# Fitting an antibody to the mixed surface of GlpE

This site on GlpE, a thiosulfate sulfurtransferase from Alteromonas, mixes hydrophobic side chains with amides, histidines and carboxylates. A binder has to cover the greasy parts without stranding polar groups that lose their water. The binder here is an antibody Fv with a heavy and a light chain.

Target sequence: MTTFTHITCEQLNAERDQWTLVDIRDRQSFELAHVEGAIAIDNDNVAQFLSETSNEQPVAVMCYHGISSQQAAAFLNQQGLQNVATVDGGFEYWRQHFAVTTEK

Starting Fv: VH: EVQLVESGGGVVQPGRSLRLSCAASGFTFSEHFLHWVRQAPGKGLEWVAVIQPNANNTYYADSVKGRFTISRDNSKSTLYLQMNNLRAEDTAVYYCAREMELTLTSLFTGLMTFAYWGQGTLVTVSS VL: QSVLTQPPSVSAAPGQKVTISCSGSSSKISSLGISWYQQLPGTAPKLLIYDNNKRPSGIPDRFSGSKSGTSATLGITGLQTGDEADYYCGTFDRSEDYEVFGGGTKLTVL

A model of the two together, with the target as the first chain:
């Protein structure tokens, strides 16, 4: 059984440097605002991301509200990542409570 | 062959409840996200709800939140929709649906893309 | 009014080509994929196109899709009487985190 875990935005914020954060929202939304250090991932670059990321690296997946990121987390775990978490509440919760950036 | 077969539809009065079932076969049920999508007579498609493979998390359209509960029994390969406090606007054919297989080239554009559908079951809410 | 706008009907003769449009705001139709579903009378929807222009196995290449800006198009060539159906576009709604559909287009093959 493929598995993934859940983390809250509060947990992600407190442990930010422990997680590689990927953002699966569309590029326009990402460019308008995102979590500092997040990596925009789409179908064009996910294979490269996987090739450059060790299977042991903790990876958190963020979408708009924390729903589609669950399916993406399950998929990334099936591709070999051993510690994948979905971010509950997504970017919409994050931007109401924590800092955002437009910088890459 | 992937098969999804809905049942439990019928005619009910407003304010009453109904439980739909979707029997699944032809795939490893416990490994897939499953959805309900509905279609009011003569109208278009409306997504209703999703449940993750291990049944821990669910998400609902605003139009049904608080009234409908999606659930699953992986040991019986069956998806459920408990519909409470039904309203006339809930009248529709209800489909269960499974997403297409995801790949490295379809991951983010294949999310919530429904490759497999049941035949639907009709729910009519009228006084 | 649907989030995604489709013409209510289109028609063409057997053997001809028809196109069906799907338009919406940039938040609905931007860089995320567009899907197309065929619904034959009295049946469930069937996936025809995903990710703008890709066909699932078993869908003939006379069905095609494209996207440009906030508009997407389903093309059907070599029309057959069996193509008479309702056609729906769908896309992932970024603001709601779930799938939304167009209002549907009835194709009549005359």
């Amino acid at each position: 059984m493929t598995t993934f875990t859940h983390i809250t935005c509060e947990q992600l914020n407190a442990e930010r440097d422990q997680w590689t954060l990927v953002d699966i929202r569309d590029r326009q939304s990402f460019e308008l605002a995102h979590v500092e250090g997040a990596i925009a991932i789409d179908n064009d670059n996910v294979a490269q991301f996987l090739s450059e990321t060790s299977n042991e690296q903790p990876v958190a997946v963020m979408c708009y509200h924390g729903i589609s990121s669950q399916q993406a987390a399950a998929f990334l775990n099936q591709q070999g990542l051993q510690n994948v978490a979905t971010v509950d509440g997504g970017f919409e919760y994050w931007r109401q409570h924590f800092a955002v950036t437009t910088e890459k | 062959e992937v098969q999804l077969v809905e049942s439990g539809g019928g005619v009910v009065q407003p304010g009453r409840s109904l439980r739909l079932s979707c029997a699944a076969s032809g795939f490893t049920f416990s490994e897939h996200f499953l959805h309900w999508v509905r279609q009011a007579p003569g109208k278009g498609l409306e997504w209703v709800a999703v449940i993750q493979p291990n049944a821990n998390n669910t998400y609902y359209a605003d139009s049904v939140k608080g009234r409908f509960t999606i659930s699953r029994d992986n040991s019986k390969s069956t998806l459920y929709l408990q519909m409470n406090n039904l309203r006339a606007e809930d009248t529709a054919v209800y489909y269960c649906a499974r997403e297409m297989e995801l790949t490295l080239t379809s991951l983010f554009t294949g999310l919530m893309t429904f490759a497999y559908w049941g035949q639907g079951t009709l729910v009519t809410v009228s006084s | 009014q649907s989030v995604l706008t489709q013409p209510p009907s289109v028609s063409a003769a057997p053997g001809q080509k028809v196109t069906i449009s799907c338009s919406g705001s940039s938040s609905k139709i931007s860089s995320l994929g567009i899907s197309w579903y065929q619904q034959l009378p009295g049946t469930a929807p069937k996936l025809l196109i995903y990710d703008n222009n890709k066909r699932p196995s078993g869908i003939p290449d006379r069905f095609s899709g494209s996207k440009s800006g906030t508009s997407a198009t389903l093309g059907i060539t070599g029309l057959q009487t069996g193509d008479e159906a309702d056609y729906y576009c769908g896309t992932f709604d970024r603001s709601e985190d779930y799938e939304v559909f167009g209002g549907g287009t009835k194709l009549t093959v005359l």

All structures and outcomes are in silico predictions, drawn from a model's assessment of the interface rather than from measurement. Numbering is sequential along each chain, not by an antibody convention. Each variant is made from the parent, the best design so far.

## The helical face and its neighboring loops

The first variant combines heavy V50E and E99L with light S30H and S31D. Heavy Glu99 hydrogen-bonds to target Gln71, and heavy Val50 grazes target Ile67. Light Ser31 brushes target Asp26, while light Ser30 has no lasting partner.

The set is predicted to be harmless but no help, and the parent stays. Heavy Leu99 lies against target Gln71, which finds a replacement hydrogen bond in the backbone of heavy Met112. Light Asp31 brings negative charge close to target Asp26, so gains and penalties may cancel.

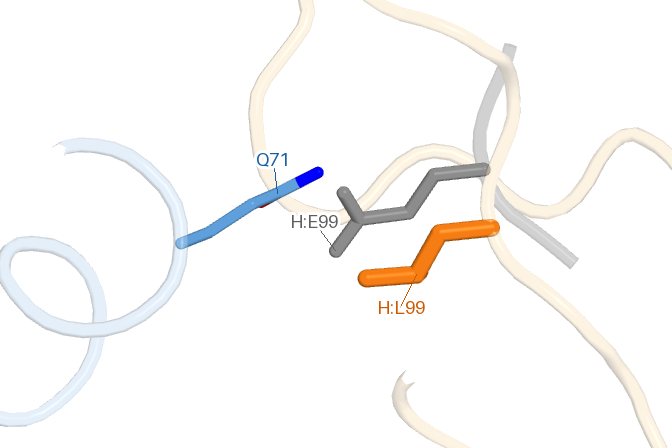
Heavy E99L beside target Gln71, with the old side chain gray, the new one orange and the target blue. Only one of the repeated predictions is pictured each time, with dashes for its possible hydrogen bonds; only those that persist from model to model count as bonds in the text.

Next come heavy Y59L, L104D and L107V. Heavy Tyr59 rests on target Ile67, and heavy Leu104 on target Phe75 and Gln79. Heavy Leu107 contacts target Ala72 and Phe75 and makes a backbone hydrogen bond to target Asn43.

This variant underperforms in silico and is dropped. No reliable pose emerges, but shortening one leucine and charging the other plausibly weakens the hydrophobic cover over target Phe75.

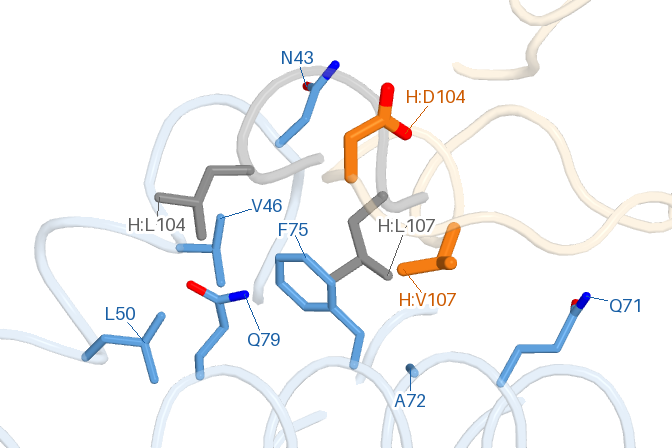
Heavy L107V and L104D with target residues including Asn43, Ala72, Phe75 and Gln79.

Heavy T109D arrives with light R94L and E96L. Heavy Thr109 hydrogen-bonds to target Asn43, light Arg94 lies against target Asp26 and Tyr64, and light Glu96 skims target His65.

Predicted affinity rises, and this becomes the parent. The pose shifts: heavy Asp109 makes a backbone hydrogen bond to target Gln71 and heavy Leu104 reaches target Ala74, while heavy Glu99 and Thr105 lose their hydrogen bonds to the target. Neither new leucine makes much contact. The reseating may explain the gain, though no single mutation can be credited.

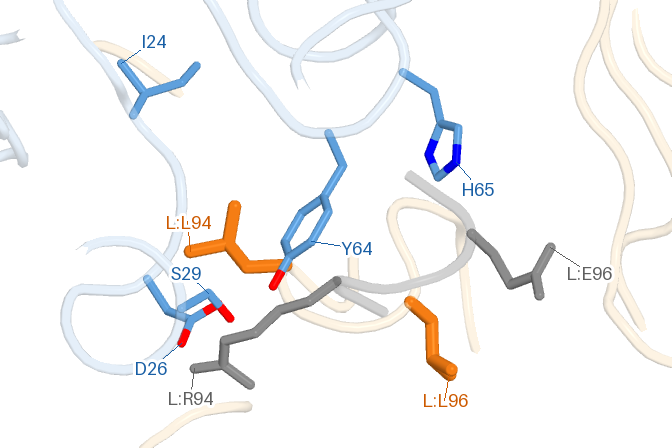
Light R94L and E96L with target Ile24, Asp26, Ser29, Tyr64 and His65.

## Heavy CDR3 around target Asn43 and Gln71

Heavy D109Q alone replaces the aspartate whose backbone bonds to target Gln71.

The mutation is predicted to be harmful, so aspartate stays. Heavy Gln109 bonds to target Asn43, as threonine does in the starting design, and the pose shifts, taking heavy Leu104 off target Ala74 and Gln78. Aspartate probably favors a better seating of the loop along the helix.

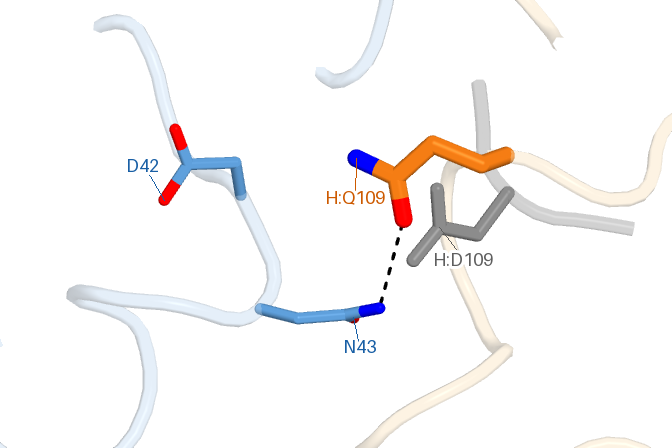
Heavy D109Q near target Asp42 and Asn43, with the old binder overlaid on the new pose.

Heavy T105I, L107P, F108E and D109E change the same loop. Heavy Leu107 now nestles among target Ile41, Asp42, Asn43, Val46, Ala72, Phe75 and Leu76. Heavy Phe108 contacts target Ile24 and Asn43, heavy Thr105 grazes target Phe75, and heavy Asp109 bonds to target Gln71.

Predicted affinity falls steeply, and the parent is kept. The model cannot place this variant with confidence. Proline lacks leucine's reach and backbone NH, and glutamate would put charge beside target Ile24, so either could contribute.

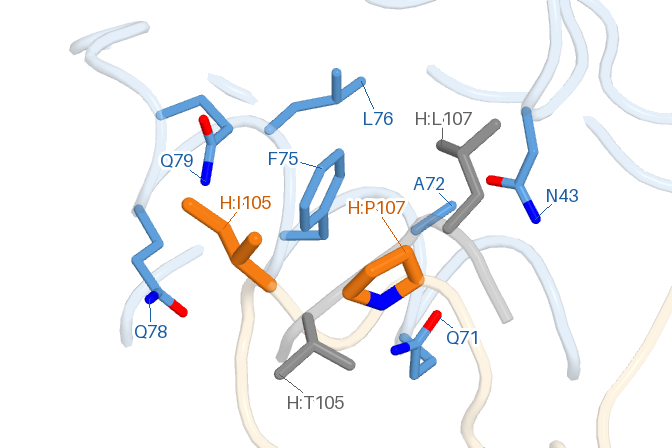
Heavy L107P and T105I, overlaid on the parent's pose, with target residues including Asn43, Ala72, Phe75 and Leu76.

Another variant joins heavy L102S, S106N and F108Y to light F92H. Heavy Leu102 leans on target Gln71, heavy Ser106 only brushes target Asn43, Gln71 and Phe75, and heavy Phe108 covers target Ile24 and Asn43. Light Phe92 meets target Ser68.

It outperforms the parent in silico and replaces it. Heavy Ser102 and the backbone of heavy Asn106 hydrogen-bond to target Gln71, and that asparagine also rests on target Asn43. Heavy Tyr108 keeps the ring's contacts and bonds to the backbone of target Ile24, while light His92 hardly reaches target Ser68. Better pairing of polar groups is a likely reason, though the contributions cannot be separated.

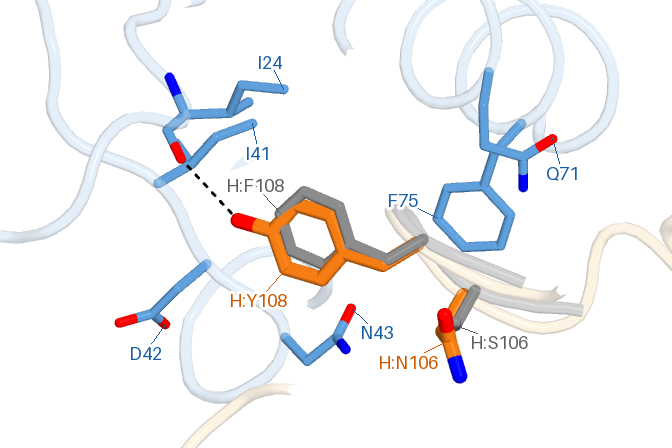
Heavy F108Y and S106N with target residues including Ile24, Asn43, Gln71 and Phe75.

Heavy S102R, L104F and Y108P follow, with light S95G. Heavy Ser102 bonds to target Gln71, heavy Leu104 covers target Ala74 and Gln78, and heavy Tyr108 engages target Ile24 and Asn43. Light Ser95 makes a backbone hydrogen bond to target Asp26.

The combination is predicted to be very harmful and is discarded. With no dependable pose, the cause is uncertain, but proline both removes an aromatic ring and constrains the loop.

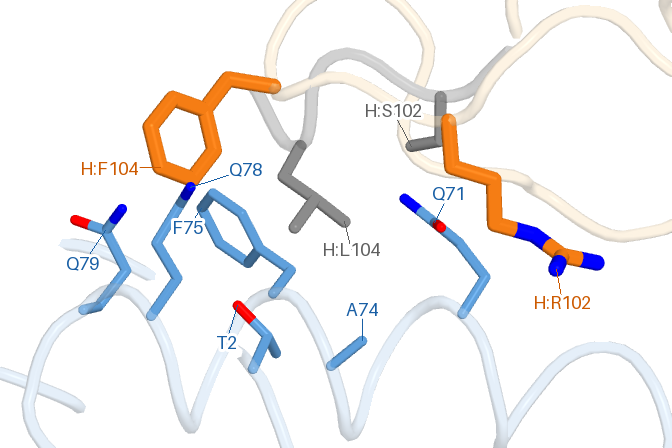
Heavy L104F and S102R, overlaid on the parent's pose, with target residues including Gln71, Ala74, Phe75 and Gln78.

Heavy L104F and Y108P are also tried with heavy L107R and light L96F. Beyond the contacts of heavy Leu104 and Tyr108 just described, this affects heavy Leu107 in its largely hydrophobic pocket and light Leu96, which skims target His65.

The variant underperforms by a wide margin in silico, leaving the parent in place. Its pose is unresolved. Arginine would be costly to bury in that pocket, although the mutations shared with the previous variant may be enough to explain the loss.

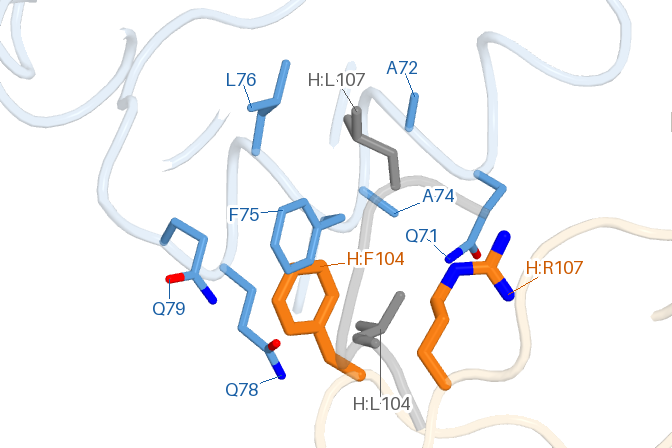
Heavy L104F and L107R, overlaid on the parent's pose, with target residues including Ala72, Ala74, Phe75 and Leu76.

## Heavy CDR2 and the surrounding contacts

Heavy Q52S, on its own, shortens a side chain that hydrogen-bonds to target Gln70.

The change is predicted to be helpful and is carried forward. Heavy Ser52 scarcely reaches target Gln70, but heavy Asn57 leaves target Ile67, settles on target Gly66, and bonds to target Asp88 and the backbone of target Gly89. The smaller residue seems to let its neighbor find better partners.

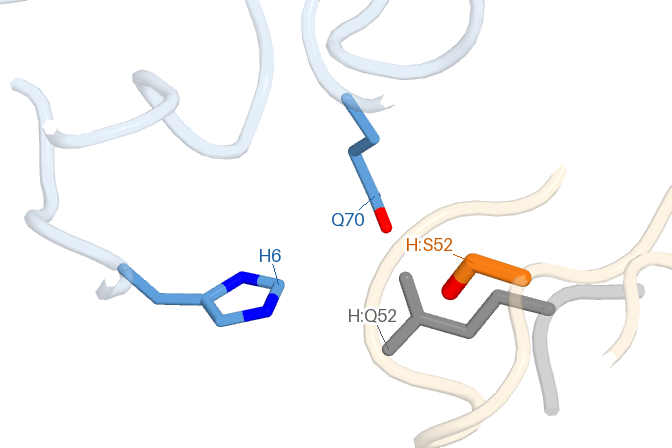
Heavy Q52S with target His6 and Gln70.

The next set is heavy F33M, N106S, D109S and L111I. Heavy Phe33 covers target Ile67 and Gln70, and heavy Leu111 covers target Ser68 and Gln71. Heavy Asn106 and Asp109 both bond to target Gln71, with the asparagine also touching target Asn43.

Predicted affinity falls sharply, and the parent stands. Heavy Ser109 and Ile111 preserve their predecessors' contacts, but heavy Met33 loses target Gln70, and heavy Ser106 keeps only glancing contact. These losses may matter, as may the missing aspartate charge, though the contacts do not fully explain so large a drop.

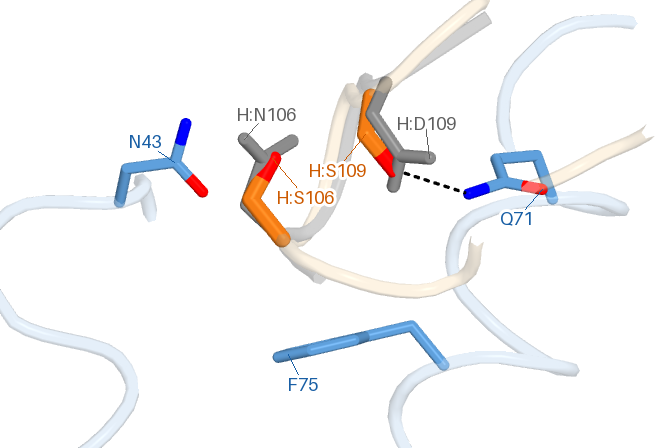
Heavy N106S and D109S with target Asn43, Gln71 and Phe75.

Heavy N56I, N57T and L104N come together. Heavy Asn56 grazes target Asp88, heavy Asn57 bonds to target Asp88 and Gly89, and heavy Leu104 rests on target Ala74 and Gln78.

In silico the variant underperforms, and it is set aside. Heavy Ile56 has no stable partner, heavy Thr57 bonds to target Gln70 instead, and heavy Asn104 bonds to target Gln78 but leaves target Ala74. The new hydrogen bonds apparently do not repay the contacts surrendered.

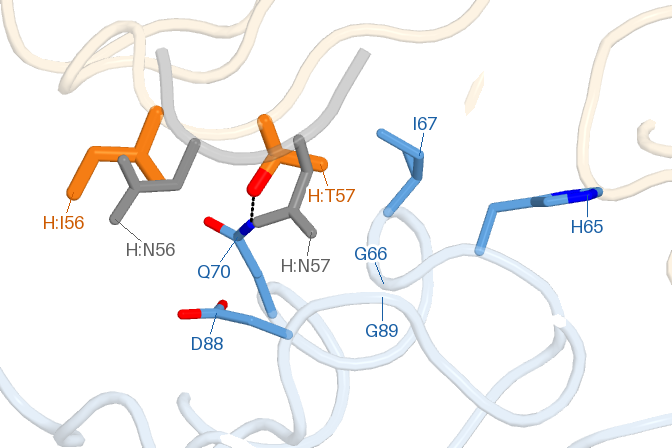
Heavy N57T and N56I with target residues including Gly66, Gln70, Asp88 and Gly89.

Heavy S102R and Y108F are paired with light L96F. Heavy Ser102 bonds to target Gln71, and light Leu96 brushes target His65. In this parent, heavy Tyr108 lies on target Ile24 and Asn43 without its earlier hydrogen bond.

Predicted affinity is essentially unchanged, so the parent remains. Heavy Arg102 lies against target Gln71, heavy Phe108 keeps the ring's contacts, and light Phe96 gains a backbone hydrogen bond to target His65. This suggests that the tyrosine hydroxyl is dispensable, and that heavy S102R alone is unlikely to explain the earlier steep loss.

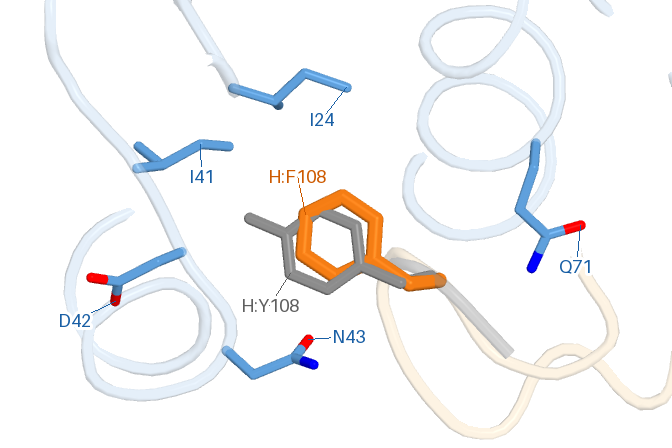
Heavy Y108F with target Ile24, Ile41, Asp42, Asn43 and Gln71.

Heavy Y108F recurs with heavy S52G and L104A and light D97G. Heavy Ser52 skims target Gln70, heavy Leu104 covers target Ala74 and Gln78, and heavy Tyr108 covers target Ile24 and Asn43. Light Asp97 sits against target Tyr64 and His65, bonding to that histidine's backbone and to target Ser68.

Together these are predicted to be strongly harmful, and none is kept. No trustworthy pose is available. Since heavy Phe108 is tolerated elsewhere, suspicion falls on the lost light-chain carboxylate, the trimmed leucine or the flexibility of the glycines.

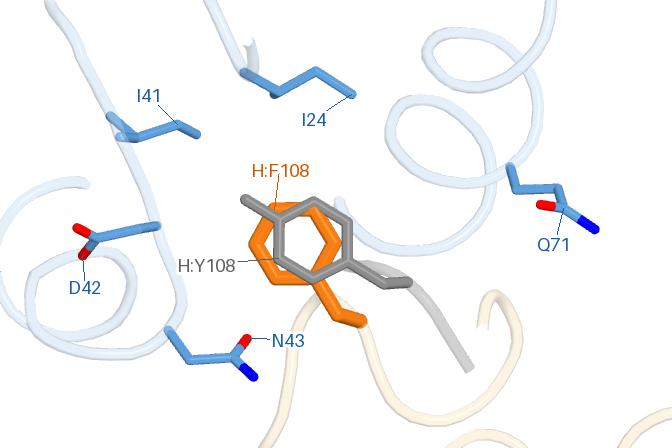
Heavy Y108F in this variant, shown with target residues including Ile24, Asn43 and Gln71.

Heavy S52D, N57G and Y59N are combined with light S95N. Heavy Ser52 grazes target Gln70, heavy Asn57 bonds to target Asp88 and Gly89, and heavy Tyr59 leans on target His65. Light Ser95 lightly touches target Asp26, Ser29 and Tyr64.

The variant roughly matches the parent in silico and is not adopted. Heavy Gly57 gives up the asparagine's bonds, but heavy Asp52 bonds to target Gln70, light Asn95 bonds to target Ser29, and heavy Asn59 stays on target His65. One set of polar contacts may be substituting for another.

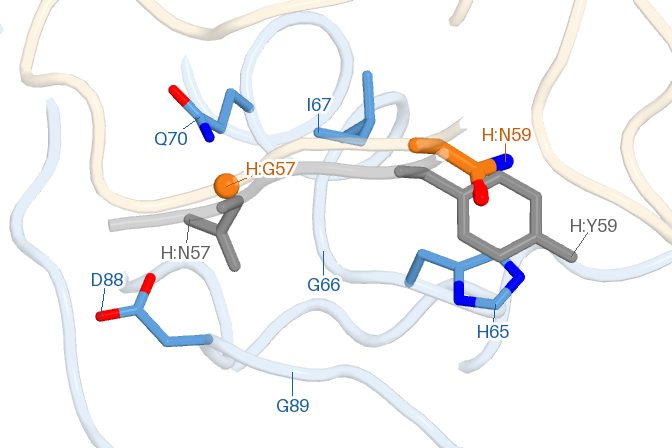
Heavy N57G and Y59N with target residues including His65, Ile67, Asp88 and Gly89.

## The whole interface

The best design is the parent established by heavy Q52S, which also carries heavy L102S, S106N, F108Y and T109D and light F92H, R94L and E96L. It far outperforms the starting Fv in silico, and its interface is predicted with confidence.

Final Fv: VH: EVQLVESGGGVVQPGRSLRLSCAASGFTFSEHFLHWVRQAPGKGLEWVAVISPNANNTYYADSVKGRFTISRDNSKSTLYLQMNNLRAEDTAVYYCAREMESTLTNLYDGLMTFAYWGQGTLVTVSS VL: QSVLTQPPSVSAAPGQKVTISCSGSSSKISSLGISWYQQLPGTAPKLLIYDNNKRPSGIPDRFSGSKSGTSATLGITGLQTGDEADYYCGTHDLSLDYEVFGGGTKLTVL

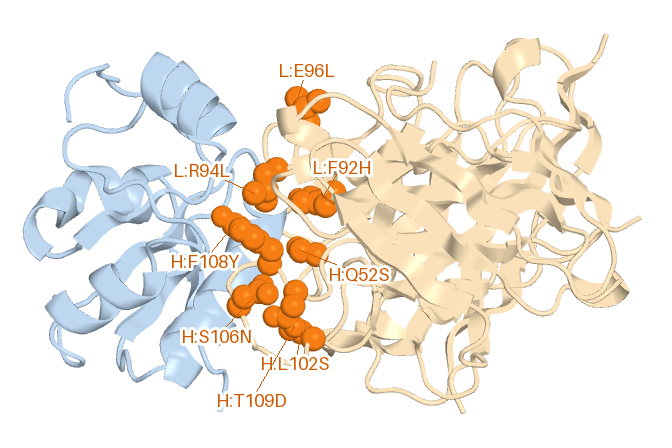
The final complex, with the target pale blue, the binder pale orange and side chains that differ from the start as orange spheres.

The predictions favor a heavy CDR3 that combines hydrophobic cover with polar pairing. Heavy Leu107 fills the pocket around target Val46, Ala72, Phe75 and Leu76, heavy Leu104 lies along the helix, and tyrosine or phenylalanine at heavy 108 covers target Ile24. Heavy Asn106 and Asp109 hydrogen-bond to target Gln71, with aspartate preferred to glutamine in a direct comparison, while heavy 102 appears more permissive.

Around that core, the predictions favor heavy Phe33 on target Ile67 and Gln70, light Asp97 bonded to target His65 and Ser68, and serine at heavy 52 with heavy Asn57 reaching target Asp88, although another polar arrangement does about as well. They disfavor variants with proline or charge at heavy 107 or 108, small or polar replacements for heavy Leu104, or glycine at light 97. These cautions come from grouped mutations, so each is less certain for any one position.